Side-chain swaps in a minibinder against a schistosomatid GST C-terminal domain-containing protein

The target sequence, from a GST C-terminal domain-containing protein of Schistosomatidae: MSKLLLLTHPRQIILPCDEAATRSVICYLSRSRLPFHVDHILNADSCSPDHLLPVTILNGSIVTGYTSLCLRLSILKANKDVNLNGSKLISRSLRHSYLFWISDTLRNVMLYFTWFHESTYLNLTYERLKSSTPRLLTRFIAKRKRQQHLRFLESIGWDKMSTSDILKDMEALCVSIVELLGNGPFLFGRSTPGKVDALLYGHWTVFCEFSEYFISLKPVLDKYPAISDLIKRVAEICDQPLSCN

The starting binder, 93 residues long: SEYAKNLSPEEKQAVEAVVKFLKYLKEKAEKYGLKEIQKILKKLKKAIDEEDIDRAVEVFRNAPFLEAMKGFAENVDSFKQNPFMIKELKAQL

This is the structural model for those sequences.
């Protein structure tokens, strides 16, 4: 039996990018009926090789990133709902392609607003870092963490993108999601939520909860009520996660 | 093309997804002068021009900062013997 431990920040200080990823993992594990425990610790990100949360400990090994965890669990055959028979290899390849592309885009949007967008950084990110670090070290710790994420965004050109460019990418993403949803009830015509459905749940619920920091996305998100309706369906099915001690 | 007429809907969607992704990357890399992505695309173009699809799959699999590339590695690997995939990749690159 696989043992899953998620390390993430306390709810009072968790940043939108980390909350979205954490909710995606929890939703996926809960839907897959996999036992897991969540520890909310201040230094969780220090355990992360890529500085992202949650840090998942699976059978003693560290896994970070939603897509990496999904693949690792598929190999272990721990998730009965996502194991596909071999006759569907091409369909799986298509679904994996979109899983990774959608995940990358959403991560980039979250990192952009959390760490690069000046107003959000100053009014949310820095304030939460200030509340969780010694006063004399806050500026140093915040600058170091910001630079780590900015170097990543620079490597993919997101530091050069205008807000208009980001909205264009987000709308293209929403169009793709609607196409993959089709008649539903879940993406790729699934009867139950899959890996992408859980990923979207984690991100859309954060867009709503932190809405004042994502206000520029609102015109795009409002154009696609089919996605909001999907999130409601995922929420209705997704059992409340239970920690196993 | 003639090859496209012989594909199942799923096979066509898988090839179109790879092409759509590479078009997106190429446009971003050109617009913003993204040297690391341009380097990855150059390696990929060389592999495809030489029809070394196994090397192309490895370029997809080993991209260090583009997790979407890893997701497309299985897609490309599944079609490595398909002339339509090779033709479409050559045209895009």
């Amino acid at each position: 039996m696989s043992k899953l431990l998620l390390l993430t920040h306390p709810r009072q200080i968790i940043l939108p990018c980390d909350e979205a990823a954490t909710r995606s993992v929890i939703c996926y594990l809960s839907r897959s009926r996999l036992p897991f425990h969540v520890d909310h610790i201040l230094n969780a990100d220090s355990c992360s090789p890529d500085h992202l949360l949650p840090v998942t400990i699976l059978n003693g090994s560290i896994v970070t990133g939603y897509t990496s965890l999904c693949l690792r669990l598929s190999i272990l055959k721990a998730n009965k709902d996502v194991n596909l028979n071999g006759s569907k290899l091409i369909s799986r390849s298509l679904r994996h392609s979109y899983l990774f592309w959608i995940s990358d885009t959403l991560r980039n949007v979250m990192l952009y607003f959390t760490w690069f967008h000046e107003s959000t950084y100053l009014n949310l990110t820095y304030e939460r870092l200030k509340s969780s670090t010694p006063r004399l070290l806050t500026r140093f710790i915040a600058k170091r963490k910001r630079q780590q994420h900015l170097r990543f965004l620079e490597s993919i050109g997101w530091d050069k993108m205008s807000t208009s460019d980001i909205l264009k990418d987000m709308e293209a993403l929403c169009v793709s999601i609607v196409e993959l949803l089709g008649n539903g009830p879940f993406l790729f015509g699934r009867s139950t939520p899959g890996k992408v459905d859980a990923l979207l749940y984690g991100h859309w619920t954060v867009f709503c909860e932190f809405s004042e920091y994502f206000i520029s996305l609102k015109p795009v998100l409002d154009k696609y009520p089919a996605i909001s309706d999907l999130i409601k369906r995922v929420a209705e099915i997704c059992d409340q996660p239970l920690s196993c001690n | 093309s003639e090859y496209a007429k012989n594909l199942s809907p799923e096979e066509k969607q898988a090839v179109e997804a790879v092409v759509k992704f590479l078009k997106y990357l190429k446009e971003k890399a050109e617009k913003y002068g993204l040297k690391e992505i341009q380097k990855i695309l150059k390696k990929l173009k060389k592999a495809i021009d030489e029809e070394d699809i196994d090397r192309a799959v490895e370029v997809f699999r080993n991209a260090p900062f583009l997790e979407a590339m890893k997701g497309f590695a299985e897609n490309v690997d599944s079609f490595k013997q398909n002339p339509f995939m090779i033709k479409e990749l050559k045209a895009q690159l």

The site was mostly helical. One stretch of the target, from I90 to D104, faced binder helices 2 and 5, with the indole ring of target W101 lying against binder K20, F21, Y24, A68 and F72. A second stretch offered the nonpolar target residues I156 and M161 alongside the acidic D165 and D169, which paired with binder K31 and K28, respectively.

All structures and binding effects were computed, and none was measured. Each variant was made from the best binder so far, called the parent.

The first variant combined F72Y and E74G, a pair predicted to be highly detrimental to binding. In helix 5, binder F72 had rested against target S97 and W101, whereas tyrosine kept only S97. Glycine gave up the glutamate's salt bridge to target R92 and hydrogen bond to target H96. Binder helix 2 also lost contacts at A17 and K20.

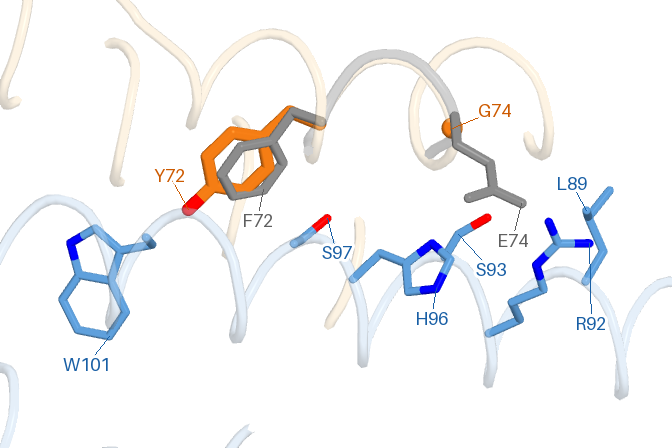
F72Y and E74G near target R92, H96, S97 and W101, with old side chains in gray, new ones in orange and target residues in blue. In every panel, a dashed line is a polar contact in that particular model; the text goes by what most predictions agree on, which may be fewer bonds.

With F72Y alone, the modelled variant looked like a far worse binder than the parent. The ring again left target W101, binder A17 left target Y98, and binder K20 left target W101 and S176. One added hydroxyl was thus enough for a large loss, perhaps because it fitted poorly into a snug, largely nonpolar space.

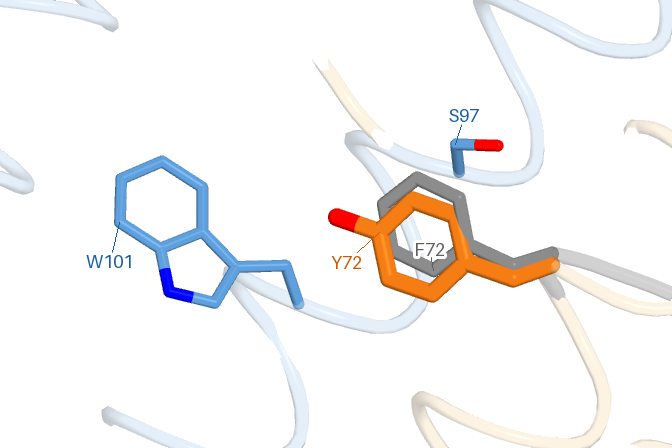
F72Y beside target S97 and W101.

Together, I37V, E67F and S78K amounted to a large downgrade in predicted binding. Valine in helix 3 lost a glancing contact with target S155 and I156. In helix 5, phenylalanine retained the backbone hydrogen bond to target D104, but lysine lost the serine's hydrogen bond to target S93. The whole binder shifted, and no single swap could be blamed.

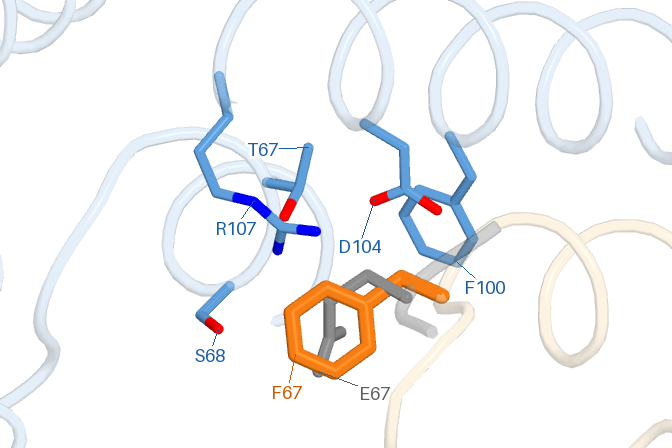
E67F near target T67, F100, D104 and R107.

The expected effect of Y32F, V59I and F65Y on affinity was beneficial, and this variant became the parent. At the end of binder helix 2, F32 stayed against target K160 and M161 without the tyrosine's hydrogen bond to target D165. The loop ring at binder position 65 moved from target I156 to F152 and S155, while position 59 in helix 4 remained off the interface. Altered ring packing may have helped, but the contributions were not separated.

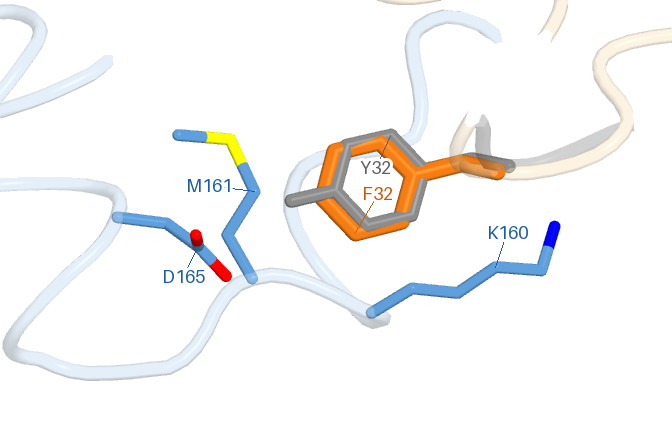
Y32F beside target K160, M161 and D165.

Following N6K, the complex showed improved binding in the prediction, and the swap was kept. Neither side chain at this helix 1 position made lasting contact with the target. Elsewhere, binder Q81 gained a hydrogen bond to the backbone of target G86, although the contacts did not explain how the swap brought this about.

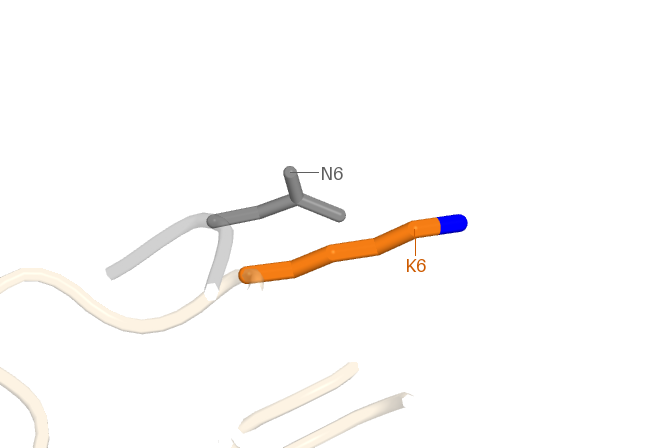
N6K, with no target residue near enough to be drawn.

For binding to the target, A56M with M69W was predicted to be beneficial, and both passed into the parent. These positions, in helices 4 and 5, had no persistent target contact before or after. Binder E27 gained a salt bridge to target K168, while binder Y65 gained packing against target I156 and binder L66 against target D104. Binder A68 and N75 lost some packing. The larger side chains may have acted indirectly, by adjusting how the helices sat together.

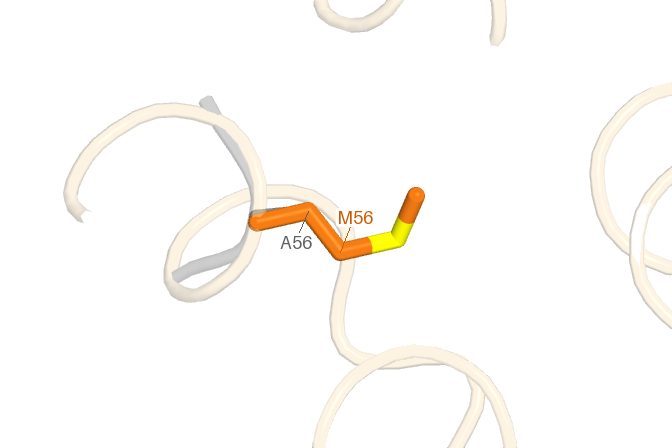
A56M, with no target residue within drawing distance.

The K28N and L66H variant looked, by computation, like a much poorer binder than the parent. Binder K28 had lain against target M161 and paired with target D169, and binder loop residue L66 had touched target D104 and I156. Removing a complementary charge and a nonpolar contact could have cost binding, but the variant could not be placed reliably, so its contacts were unknown.

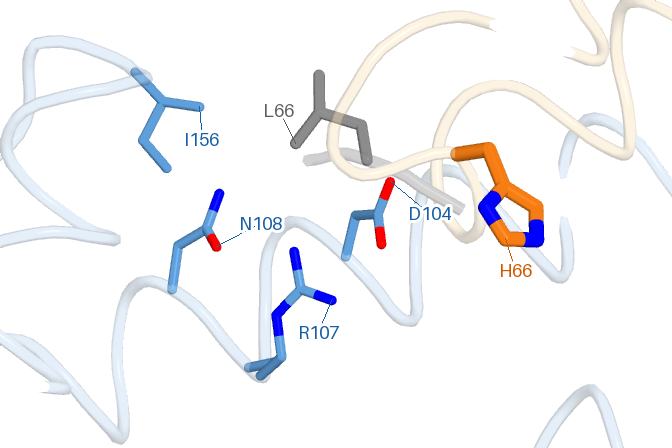
L66H laid onto the parent's pose, near target D104, R107, N108 and I156.

F32N with E74T counted as roughly neutral for predicted binding, and the parent stayed. Asparagine gave up the ring's contact with target M161 but hydrogen-bonded to the backbone of target G157, a possible compensation. Threonine still rested on target S93 and H96, without the hydrogen bond to the latter. Binder E27 also lost its salt bridge, which suggested that this pairing was dispensable.

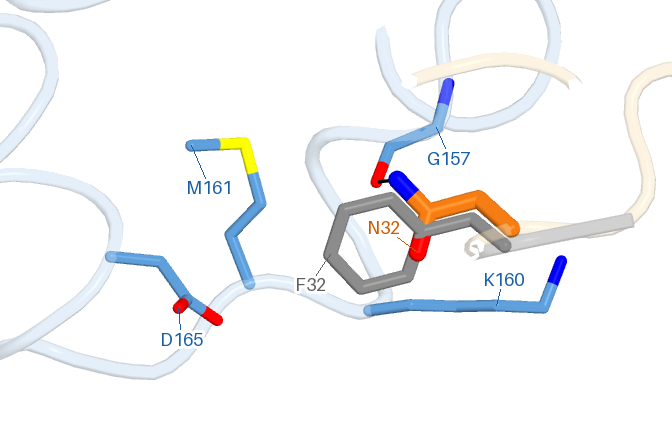
F32N among target G157, K160, M161 and D165.

Little effect on affinity was expected from K20D, and it was not kept. Aspartate at this helix 2 position touched target W101, as lysine had. Tolerance of a charge reversal suggested that the contact did not depend on a positive side chain.

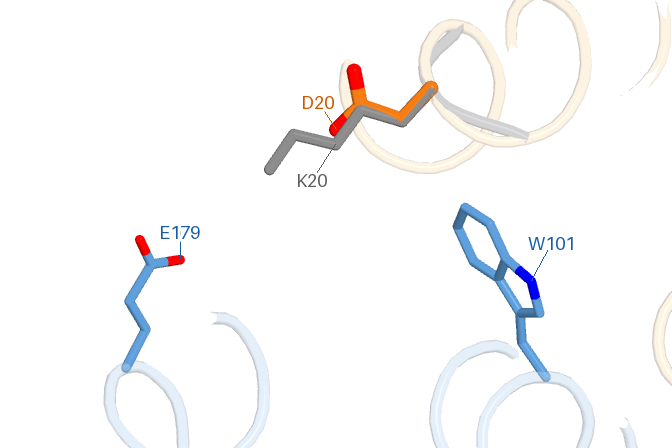
K20D near target W101 and E179.

Following F32N and A68R, the modelled complex showed severely impaired binding. Binder N32 retained only target K160. Arginine in helix 5 kept the alanine's contacts with target W101 and D104, yet binder K20, F21 and Y24 all came away from that tryptophan. Since F32N had been tolerated alongside E74T, crowding by arginine was the likelier cause, though it was not tested alone.

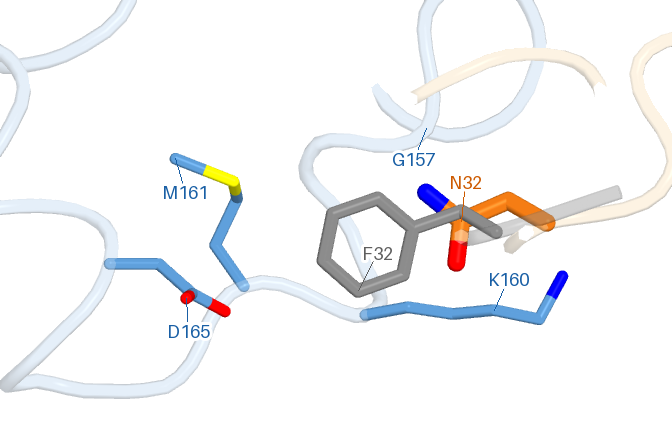
F32N with target G157, K160, M161 and D165.

L34Y with Q81N was computed to be strongly detrimental to binding. Tyrosine in the loop after binder helix 2 touched target I156 and G157, just as leucine had. In helix 5, asparagine, one methylene shorter than glutamine, lost the hydrogen bond to target G86 and only grazed target L89 and I90. Target K168 also lost its partner, binder E27, and lay near the like-charged binder K31. Shorter reach, added loop bulk or repulsion could each have contributed.

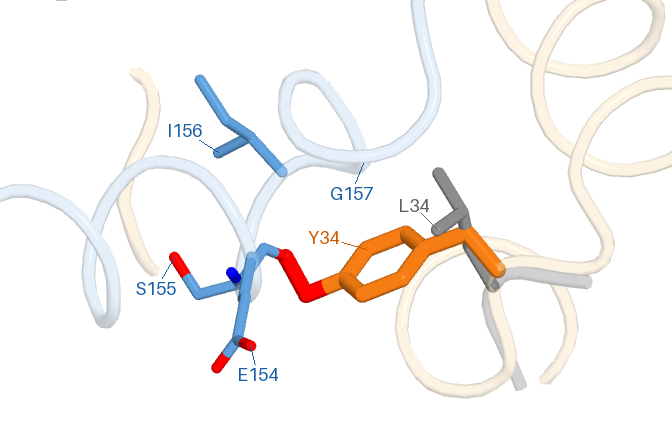
L34Y beside target E154, S155, I156 and G157.

The variant carrying K28E, F72M and M85A looked like a far weaker binder than the parent in the prediction, and no trustworthy arrangement of the complex emerged. An acid replaced the lysine that had paired with target D169, inviting repulsion. The other swaps removed the aromatic ring beside target W101 and shortened a helix 6 side chain that had touched target I90. Any of these might have mattered.

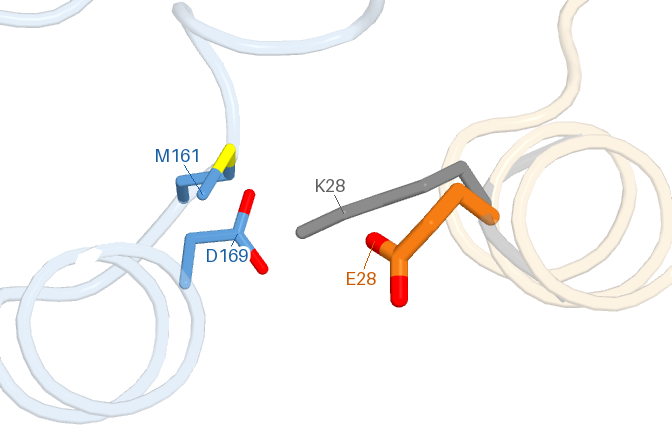
K28E laid onto the parent's pose, near target M161 and D169.

L66K with Q81I was a downgrade to modelled binding. Lysine lost the leucine's packing against target I156 and only brushed target D104. Isoleucine lay against target G86, L89 and I90, but its hydrocarbon side chain could not supply the glutamine's hydrogen bond. New hydrogen bonds from binder K20 and the backbone of binder F32 apparently did not compensate.

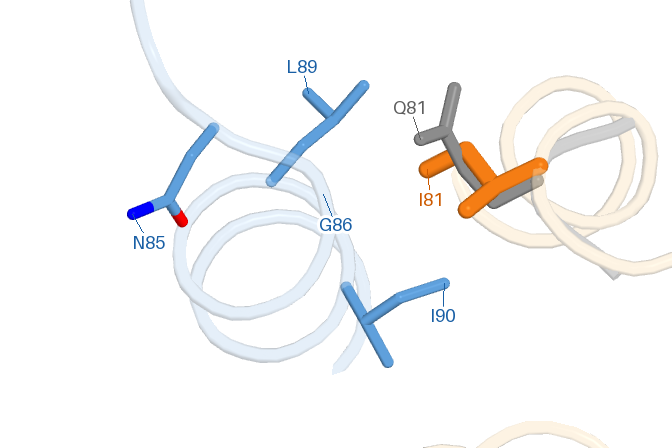
Q81I near target N85, G86, L89 and I90.

The expected effect of A14V, Y24K and E67Y on affinity was sharply detrimental. In helix 2, binder A14 had only skimmed target I90 and L94, whereas binder Y24 had packed against target W101 and hydrogen-bonded to target D169. Binder E67 had used its backbone to reach target D104. Loss of the dual role of binder Y24 was a plausible cause, but the variant's placement was too uncertain to tell.

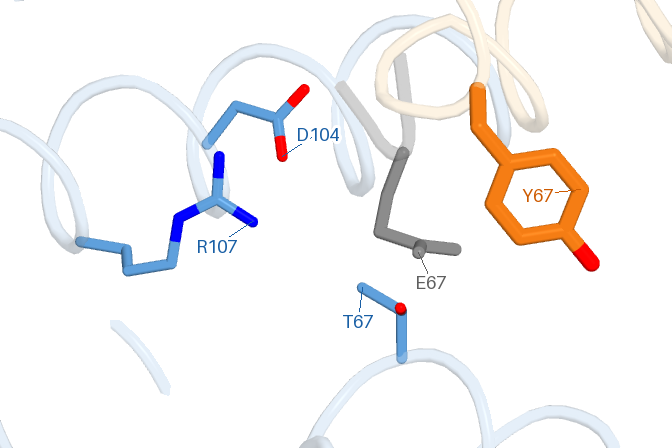
E67Y laid onto the parent's pose, near target T67, D104 and R107.

Following F21L, I37N and G71L, the complex showed greatly reduced predicted binding. Leucine at binder position 21 lost the ring's contact with target W101, and binder Y24 lost that contact too. Asparagine dropped a faint contact with target S155. At binder position 71, where glycine had lain lightly along the target helix, leucine pressed against target T67 and F100. The missing ring or the added bulk may have loosened the cluster around the tryptophan.

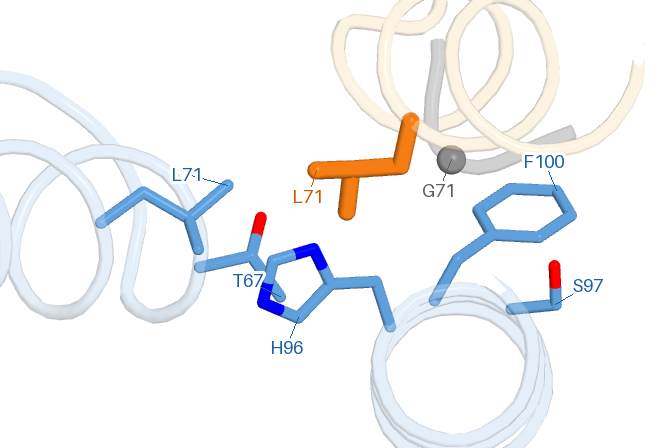
G71L near target T67, H96, S97 and F100.

E11D, L66M and N75L together were about neutral for computed binding and were not adopted. The shorter aspartate in helix 2 scarcely reached target I90, and methionine kept target D104 but lost I156. Leucine in helix 5 traded a hydrogen bond to target S97 for packing against target S93 and L94. Binder Q81 lost packing, but new hydrogen bonds elsewhere, to target S97, R107 and S176, may have balanced the losses.

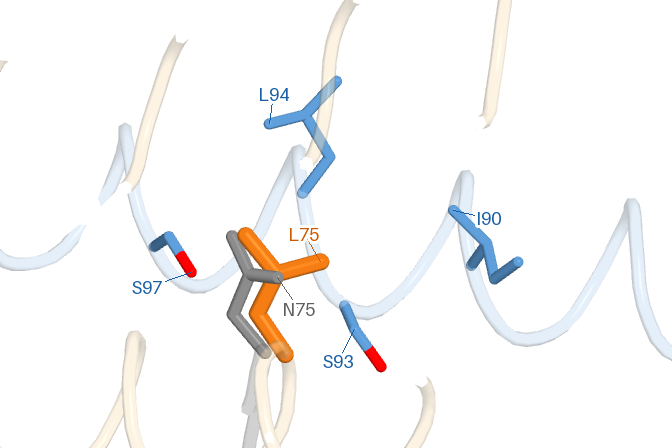
N75L among target I90, S93, L94 and S97.

The best design overall carried N6K, Y32F, A56M, V59I, F65Y and M69W, and was predicted to bind far better than the starting binder, with a confidently modelled interface.

Its sequence: SEYAKKLSPEEKQAVEAVVKFLKYLKEKAEKFGLKEIQKILKKLKKAIDEEDIDRMVEIFRNAPYLEAWKGFAENVDSFKQNPFMIKELKAQL

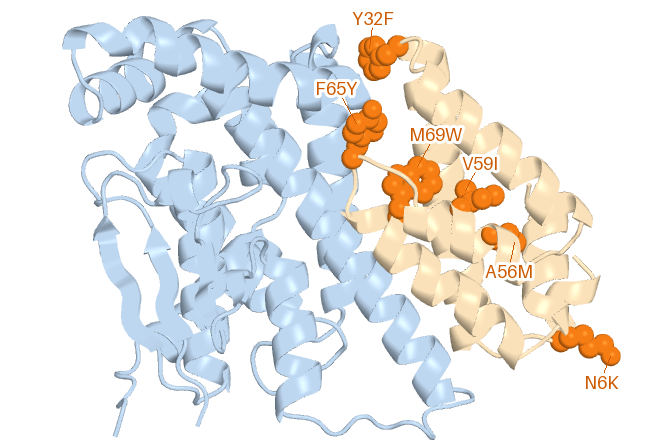
The final complex, with the target in pale blue, the binder in pale orange and side chains that differ from the start as orange spheres.

The predictions favored a binder that surrounded target W101 with aromatic rings at binder F21, Y24 and F72, leaving binder A68 and G71 small. The evidence was clearest at binder position 72, where tyrosine alone was very costly; the other preferences were inferred from combined swaps. Farther out, the favored design paired binder K28 with target D169, set binder L34, Y65 and L66 against the nonpolar target I156, and used the long amide of binder Q81 to reach the backbone of target G86.

Binder positions 20, 32, 74 and 75 accepted quite different chemistry in at least one variant, and the predicted gains came with conservative aromatic swaps or larger side chains away from the interface. On balance, the predictions favored exploring such positions while avoiding added bulk or lost rings around target W101, loss of the positive charge facing target D169, and a short or nonpolar side chain opposite target G86.